Researcher: The target is an SsgA family sporulation/cell division regulator from Sciscionella sp. SE31, possibly one domain of it.

Target sequence: MRYDVTVERTLLFEMSTGGTTTVPIEVDLAFYECDPLAVHLAFRISEERWIHWTFARDLLVEGIAGPAGDGDVRFWPLDDGSVLVEVSVPERGAARFLADIHELTTFVDQTYHEVDAERAQAIVEEEIGQYPWRHSIHRP

Starting minibinder: MDKLLKEAILAVQAIFKAFPIDDKDELEDISVLRKFLKKKGVPEEMIIFIYEKFAEYMSENGNVSEEEIEEVEEEARKKFGLKPKKKR

Predicted complex (target, then binder):
Amino acid sequence: MRYDVTVERTLLFEMSTGGTTTVPIEVDLAFYECDPLAVHLAFRISEERWIHWTFARDLLVEGIAGPAGDGDVRFWPLDDGSVLVEVSVPERGAARFLADIHELTTFVDQTYHEVDAERAQAIVEEEIGQYPWRHSIHRP
Amino acid sequence: MDKLLKEAILAVQAIFKAFPIDDKDELEDISVLRKFLKKKGVPEEMIIFIYEKFAEYMSENGNVSEEEIEEVEEEARKKFGLKPKKKR
């Protein structure tokens, strides 16, 4: 059950098509206290369909300040107040989006206001220590 | 119409590259794409044609190759009465 602090914002990302136009995609950014080292992205592709990505909160912080990432999610802040976000899909290649740097910064700042780095670490350490059920549970 | 066709193909390609779309996903279930292309002036029949061809190739091969994308453009040009594709 997840009753930890949640920070959530709905944004528009502009998806690159390789041409001169972009496709506006609604994106939900979410942060959960129970998963305090991560940020969740959900791309809305229809009224009922969302595609999810999860990555480190610290990566987003780094990506707002300068080029960041060497894996599935990469960031490049640009001079025009946007951040280029690139996600890699192993079978498909890479997709690129432009996001508003101020909206990303506001989201990140709110997550640190609710759960700062010290508290995030404490939550992770407490969770590791709270798994006394490490023994496998087998049903008869 | 030539520009619109190329934009439509690029947009459909980008959606299929960005998201795990398969043959069970209807165009109605990808409303962001349909709304965008209709707003740009792409005829509904053209959007459907392009999407269905991409979905077909995804179902058959698990991807859509550069050769298959060129084929979609050529077929769309023929179906919708546009000039044959110009080679580089």

Modeller: Every structure and binding outcome here is a prediction from a modelled interface, not a measurement.

Researcher: What do A11->S and A14->V do in the binder's first helix?

Modeller: Predicted affinity is about unchanged. Serine, like alanine, only grazes the target's T17 and V23. Valine trades position 14's contact with target T17 for M15 and A95, and nearby gains and losses may cancel. The starting sequence remains the working design.

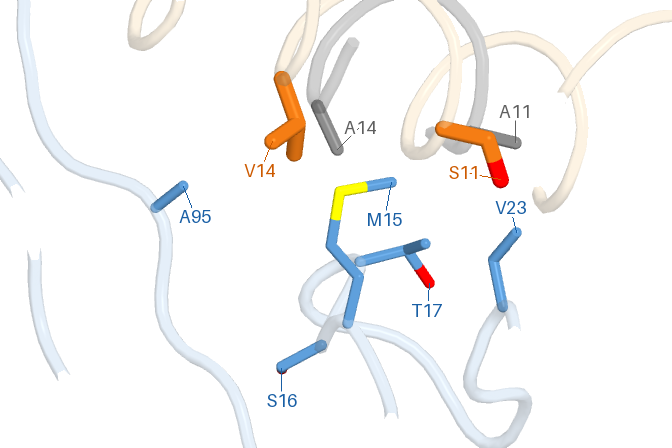
A14->V and A11->S near target M15, T17, V23 and A95, with old side chains gray, new ones orange and target residues blue. Here and below, any dashes link polar atoms that lie close in one sampled model; the text follows the consensus of the predictions, so the two can differ.

Researcher: And A11->G with I15->L?

Modeller: The pair is predicted to be harmless, with no real gain, so it is not kept. Position 11 stays at the fringe. Isoleucine 15 rests against the target's M15, whereas leucine only brushes that residue and I45. A new salt bridge from binder D29 to target R49 may help offset the looser fit.

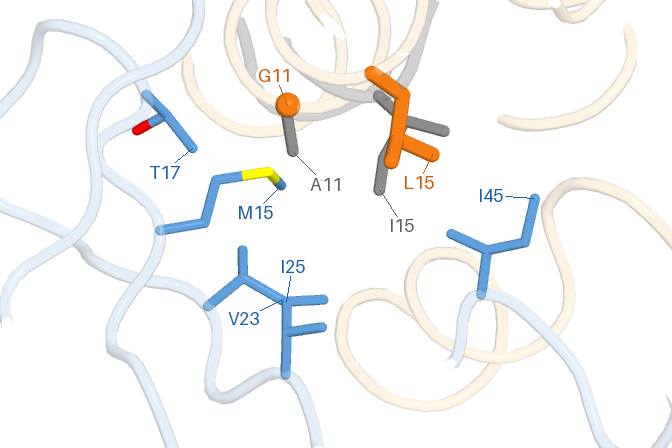
I15->L and A11->G beside target M15, T17, V23 and I45.

Researcher: How about F19->W and S31->N?

Modeller: This candidate comes out behind in the prediction and is dropped. Binder F19 lies against the target's hydrophobic F43, I45 and I51, while S31 makes a backbone hydrogen bond with I45. The variant has no reliable placement, so the idea that tryptophan is too bulky is only an inference.

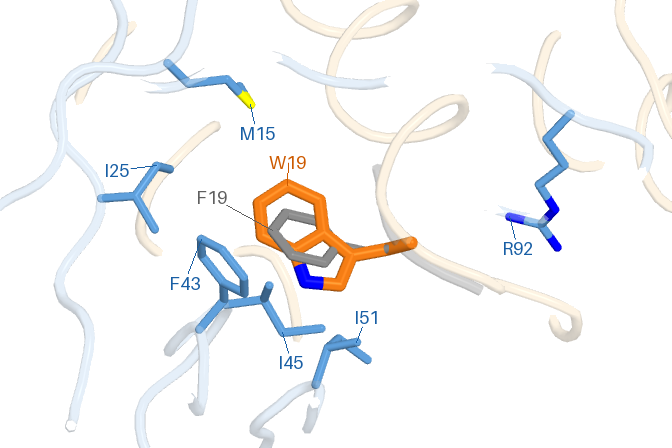
F19->W among target F43, I45, I51 and R92.

Researcher: What about two tyrosines in the first helix, I15->Y and K17->Y?

Modeller: Predicted affinity rises, and this becomes the working design. Tyrosine 15 keeps isoleucine's contact with target M15, reaches I45 as well, and hydrogen-bonds to its backbone. A ring with a polar tip suits a greasy strand surface with an available backbone group. Position 17 touches target R92 only lightly before and after, so Y15 seems the likelier contributor, though neither swap is isolated.

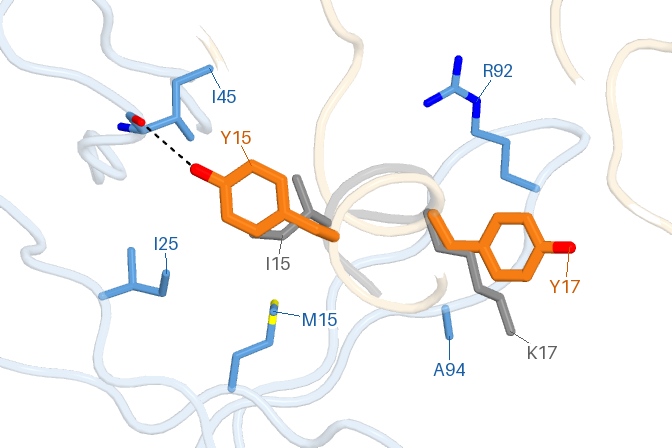
I15->Y and K17->Y with target M15, I25, I45 and R92.

Researcher: From there, what do L10->I, A11->G, F19->W and E28->D give?

Modeller: Predicted affinity falls sharply, and none is kept. In the working design, F19 nestles among target I25, F43, I45, I51 and F97, E28 leans on target S46, and positions 10 and 11 are peripheral. No dependable complex emerges. Tryptophan is again suspect, but shares that suspicion with the other swaps.

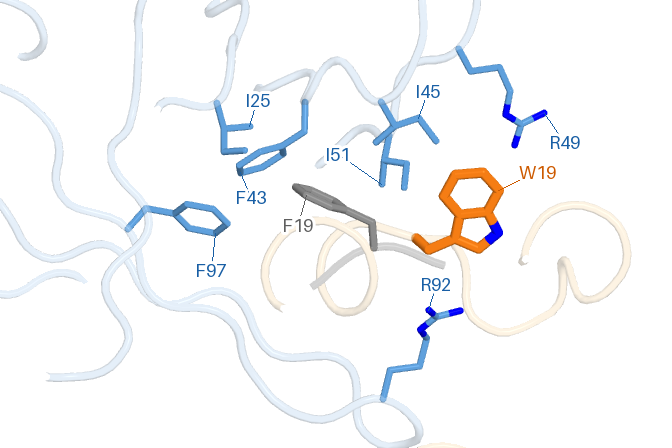
F19->W surrounded by target I25, F43, I45, I51 and F97.

Researcher: Suppose the binder takes Q13->R and returns to lysine with Y17->K.

Modeller: That is predicted to be helpful, and it gives the new working design. Arginine 13 grazes target T17, where glutamine had no lasting contact. Lysine 17 skims target V89 and R92, as tyrosine did, plus G93 to A95. Elsewhere, binder E7 gains a hydrogen bond to target T20, and L10 and A14 settle against target T17 and M15. The benefit may come from a better-seated first helix.

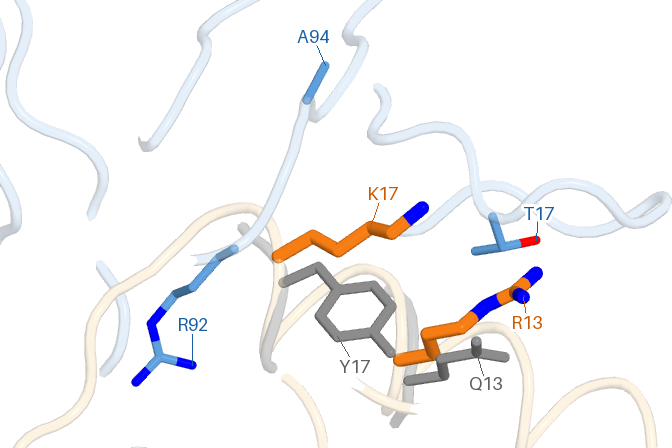
Y17->K and Q13->R near target T17, R92 and A94.

Researcher: How do P20->G, D29->L, R34->K and F54->L fare?

Modeller: They come out ahead in the prediction and all enter the working design. Leucine 29 gives up aspartate's salt bridge to target R49 and its contact with I45, but still lies along R49, whose long side chain offers nonpolar surface. Glycine 20 retains only proline's light touch on target R92, and positions 34 and 54 stay off the interface. Binder E7 draws against target G19 and T20, and V32 against S46, but no single swap can claim the gain.

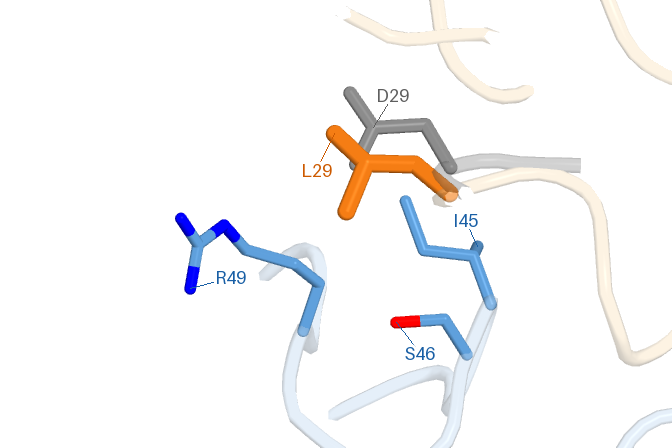
D29->L beside target I45, S46 and R49.

Researcher: What about F16->M, D22->K, K40->L and E56->D?

Modeller: Predicted affinity rises, so these join the working design. Position 16 loses a faint contact with target R92, position 40 still just brushes target T21, and positions 22 and 56 have no steady partner. Binder A14 even loses its contact with target M15. The contacts don't explain this gain.

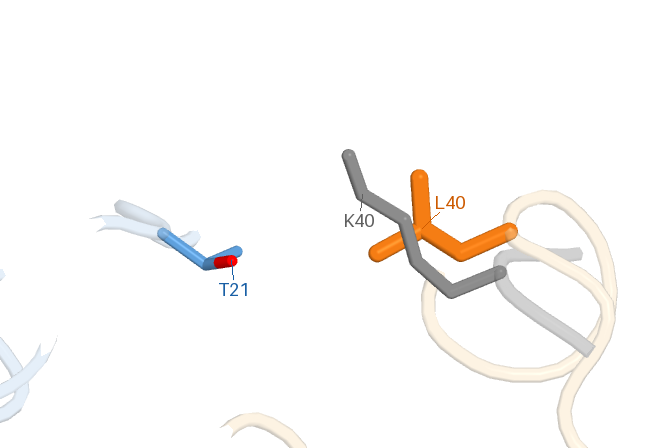
K40->L next to target T21.

Researcher: What happens with A18->D and F19->I?

Modeller: The pair is predicted to be very harmful and is set aside. Binder A18 makes a backbone hydrogen bond with target R92, right beside F19 in its hydrophobic patch. The variant cannot be placed with confidence, but it plausibly puts a charge near nonpolar surface while removing the ring that covers it.

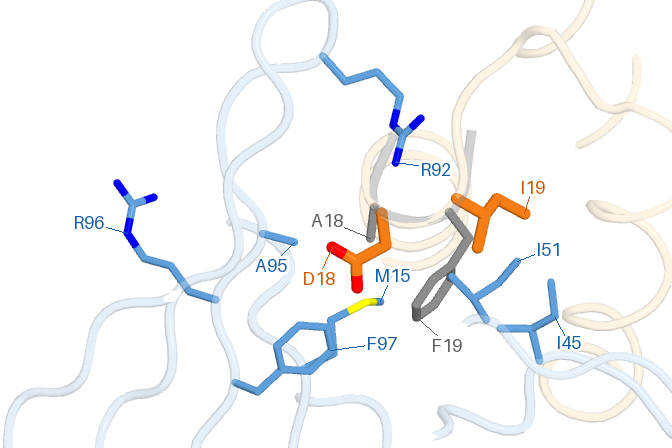
F19->I and A18->D laid onto the earlier design's pose, near target M15, I45, I51, R92 and F97.

Researcher: And A18->L with G20->E?

Modeller: It comes out far behind in the prediction, so the working design stands. Leucine reaches target M15 and F97, and glutamate turns glycine's light touch on target R92 into a salt bridge. However, position 18's backbone bond to R92 disappears, binder F19 loses target F97, and V32 loses target I45. The new contacts seem to come at the expense of the central fit.

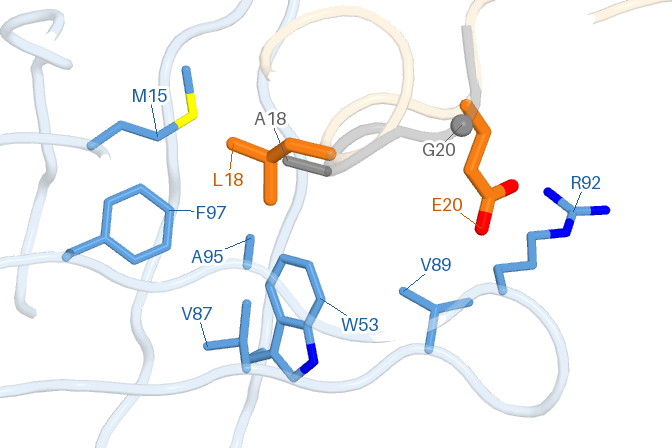
A18->L and G20->E with target M15, R92, A95 and F97.

Researcher: What do K17->V and F19->N do?

Modeller: Predicted affinity drops steeply, and both are discarded. Valine still rests on target R92 but lacks the backbone hydrogen bond that K17 makes there in the working design. Asparagine keeps target I45 and I51 while losing I25, F43 and F97. A small polar amide is probably a poor substitute for a ring on that surface.

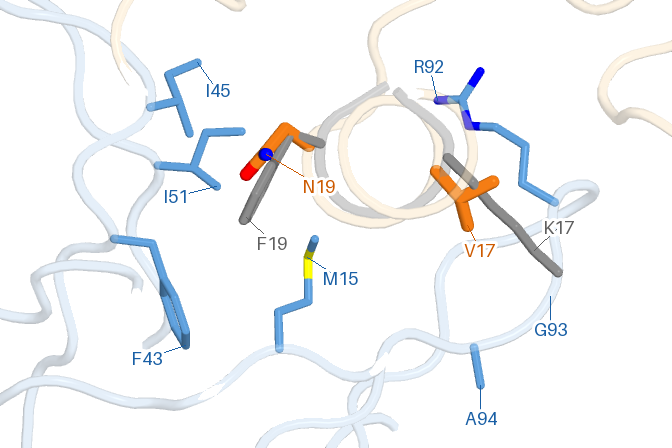
F19->N and K17->V near target F43, I45, I51 and R92.

Researcher: How about A18->V with K39->E?

Modeller: That is predicted to be harmful, and is not carried forward. Valine keeps the backbone bond to target R92 and adds contact with M15 and A95, yet binder F19 loses target I25 and F97. Position 39 has no steady target contact either way. As with leucine, extra bulk at 18 may be nudging F19 out of place.

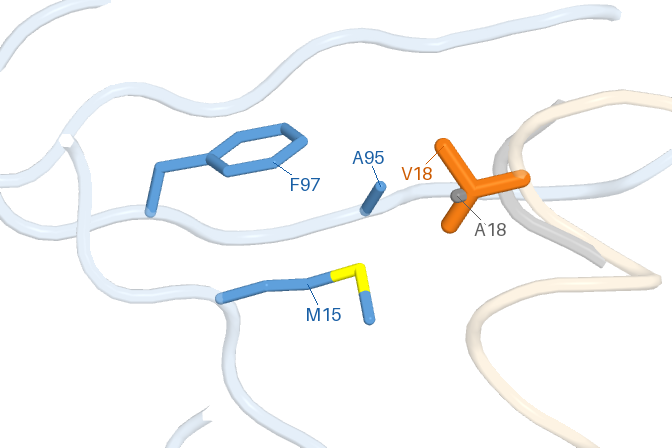
A18->V beside target M15, A95 and F97.

Researcher: What comes of L10->V, Y15->Q, A18->E and F19->L?

Modeller: A large fall in predicted affinity, so nothing changes in the working design. The swaps alter L10's contact with target T17, put a charge at 18, and remove the Y15 and F19 rings that share target I25 and I45. With no trustworthy structure for the variant, the damage cannot be apportioned.

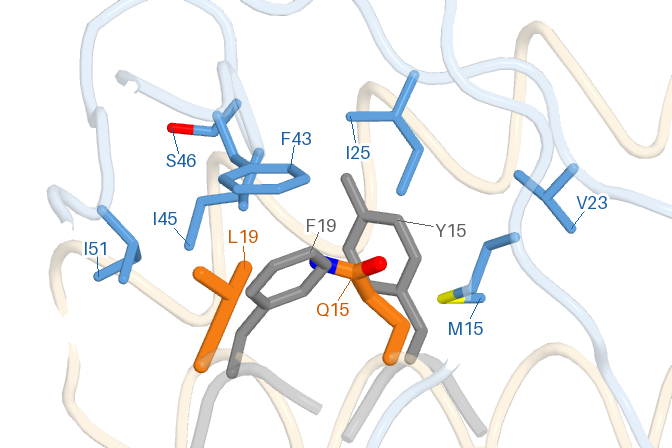
F19->L and Y15->Q laid onto the earlier design's pose, with target M15, I25, F43, I45 and I51.

Researcher: And L10->N, K17->Y, A18->M and F36->L?

Modeller: This candidate also lands far behind in the prediction and is dropped. It changes binder L10 at target T17, K17 and A18 at target R92, and F36, which covers target T21, V23 and P24. Its placement is uncertain. Tyrosine 17 appears in an earlier working design, so crowding at 18 or thinner hydrophobic cover seems more likely.

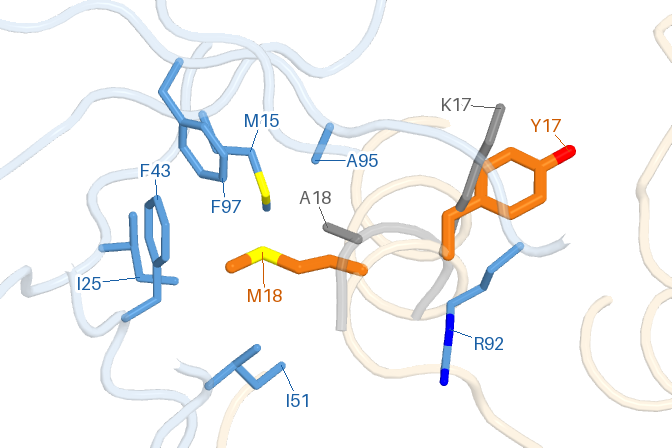
A18->M and K17->Y near target M15, R92, A95 and F97.

Researcher: What if earlier swaps are reversed, with Y15->I, G20->P, L29->D and D56->E?

Modeller: Predicted affinity falls, and the reversals are not kept. Isoleucine holds target M15 but loses tyrosine's contacts with I25 and I45, including the hydrogen bond. Aspartate 29 only grazes target R49, where leucine lay against it. Proline 20 gains a backbone bond to R49, and position 56 stays clear of the target. This supports Y15 without isolating it.

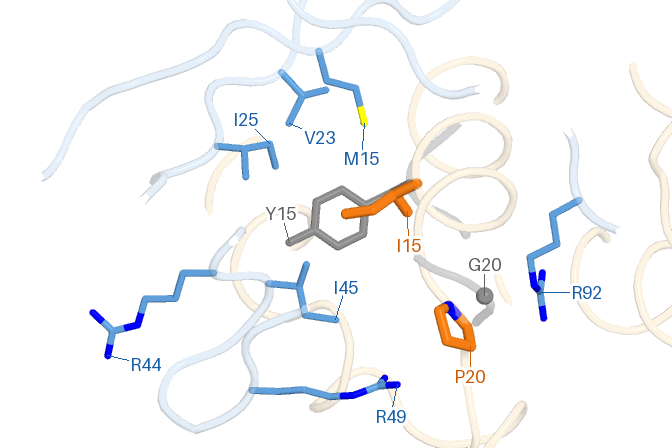
Y15->I and G20->P with target M15, I25, I45, R49 and R92.

Researcher: How do L10->V, K17->R, F19->I and L33->I do?

Modeller: They are predicted to be strongly harmful and are left out. Isoleucine 19 retains target I45 and I51 but misses I25, F43 and F97, just as asparagine does, suggesting that hydrophobicity without the ring's reach is insufficient. Arginine 17 loses the backbone bond to target R92, and valine 10 loosens from target T17. Position 33 keeps its contact with target V23.

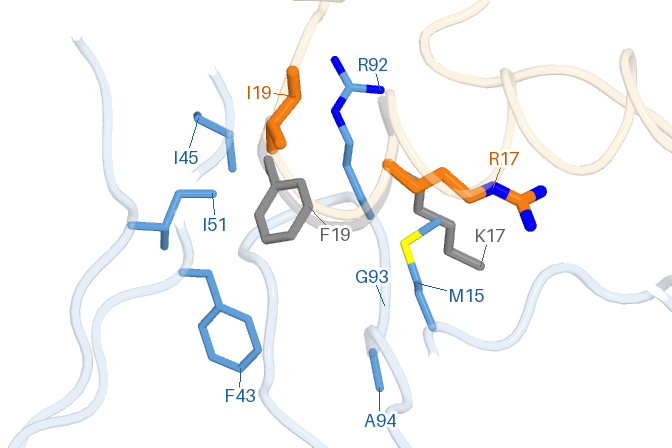
F19->I and K17->R near target F43, I45, I51 and R92.

Researcher: What about Y15->K, F19->Q, L29->D and V32->I?

Modeller: Predicted affinity falls a long way, and the working design stays. Binder Y15, F19 and V32 all converge on target I45, with L29 nearby on R49. The variant finds no convincing arrangement, plausibly because charged or polar side chains replace much of that nonpolar cluster.

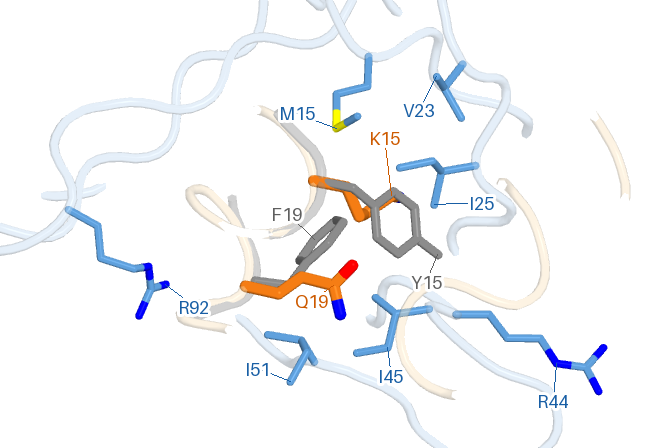
F19->Q and Y15->K laid onto the earlier design's pose, around target M15, I25, I45 and I51.

Researcher: And L10->G, L29->H, L33->V and L40->F?

Modeller: The candidate comes out far behind in the prediction and is not adopted. Histidine 29 stays against target R49 and adds a hydrogen bond, valine 33 keeps target V23, and position 40 loses a faint touch on target T21. Glycine 10 hardly reaches target T17, and binder E7 loses its snug contact with target G19, T20 and T21. Glycine lacks leucine's side chain and favors helices less, so it may unsettle this end of the interface.

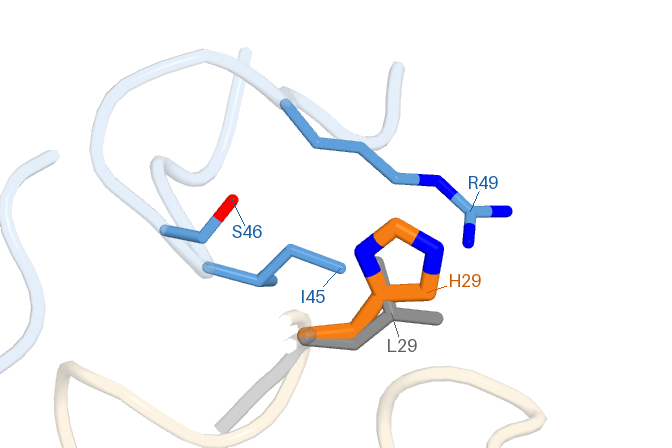
L29->H beside target I45, S46 and R49.

Researcher: What do R13->I, A14->R, Y15->F and E28->V give?

Modeller: They are predicted to be very harmful, and none is retained. Binder A14 sits against target T17, where arginine may not fit, and phenylalanine lacks the hydroxyl Y15 can offer to target I45's backbone. R13 and E28 have little or no target contact to lose. These explanations are tentative, since the variant has no reliable placement.

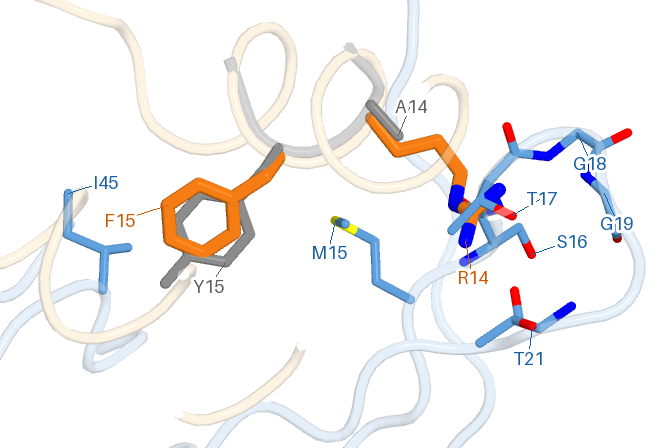
Y15->F and A14->R laid onto the earlier design's pose, near target M15, T17, G18 and I45.

Researcher: Which design is best overall?

Modeller: The working design completed by F16->M, D22->K, K40->L and E56->D. It also carries Q13->R, I15->Y, P20->G, D29->L, R34->K and F54->L. It comes out far ahead of the start in the prediction, with a confidently modelled interface.

Final sequence: MDKLLKEAILAVRAYMKAFGIKDKDELELISVLKKFLKKLGVPEEMIIFIYEKLADYMSENGNVSEEEIEEVEEEARKKFGLKPKKKR

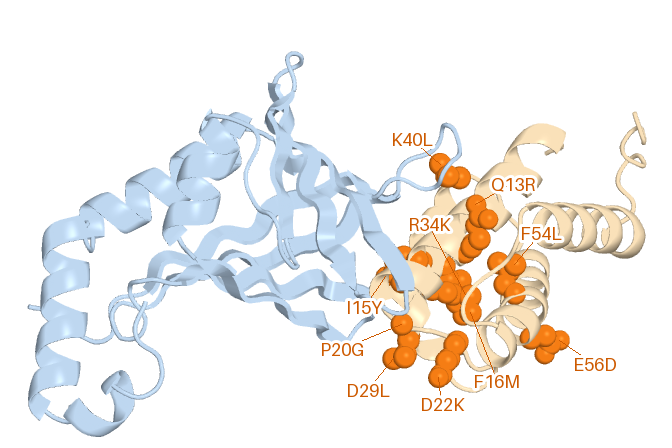
The whole final complex, with the target pale blue, the binder pale orange and side chains that differ from the start as orange spheres.

Researcher: So what does this target want from a binder?

Modeller: The predictions favor aromatic cover for its hydrophobic strands: phenylalanine at binder position 19 against target I25, F43, I45, I51 and F97, and tyrosine at 15 spanning target M15, I25 and I45 with a hydrogen bond to the backbone. They favor a small alanine at 18, which, like K17, makes a backbone hydrogen bond with target R92.

Along the target's T17 to T21 loop, the best model has binder L10 and A14 against T17, and E7 hydrogen-bonding to T20 and T21, though E7 itself is never varied. The second helix supplies mostly nonpolar side chains: L29 on target R49, V32 on I45 and S46, and L33 and F36 around V23. Binder S31 adds a hydrogen bond to the backbone of target E47.

The predictions disfavor replacing F19, enlarging or charging position 18, and giving up Y15 or L10, although all those swaps come with others. They also argue against adding a salt bridge or hydrogen bond when the surrounding fit loosens to accommodate it.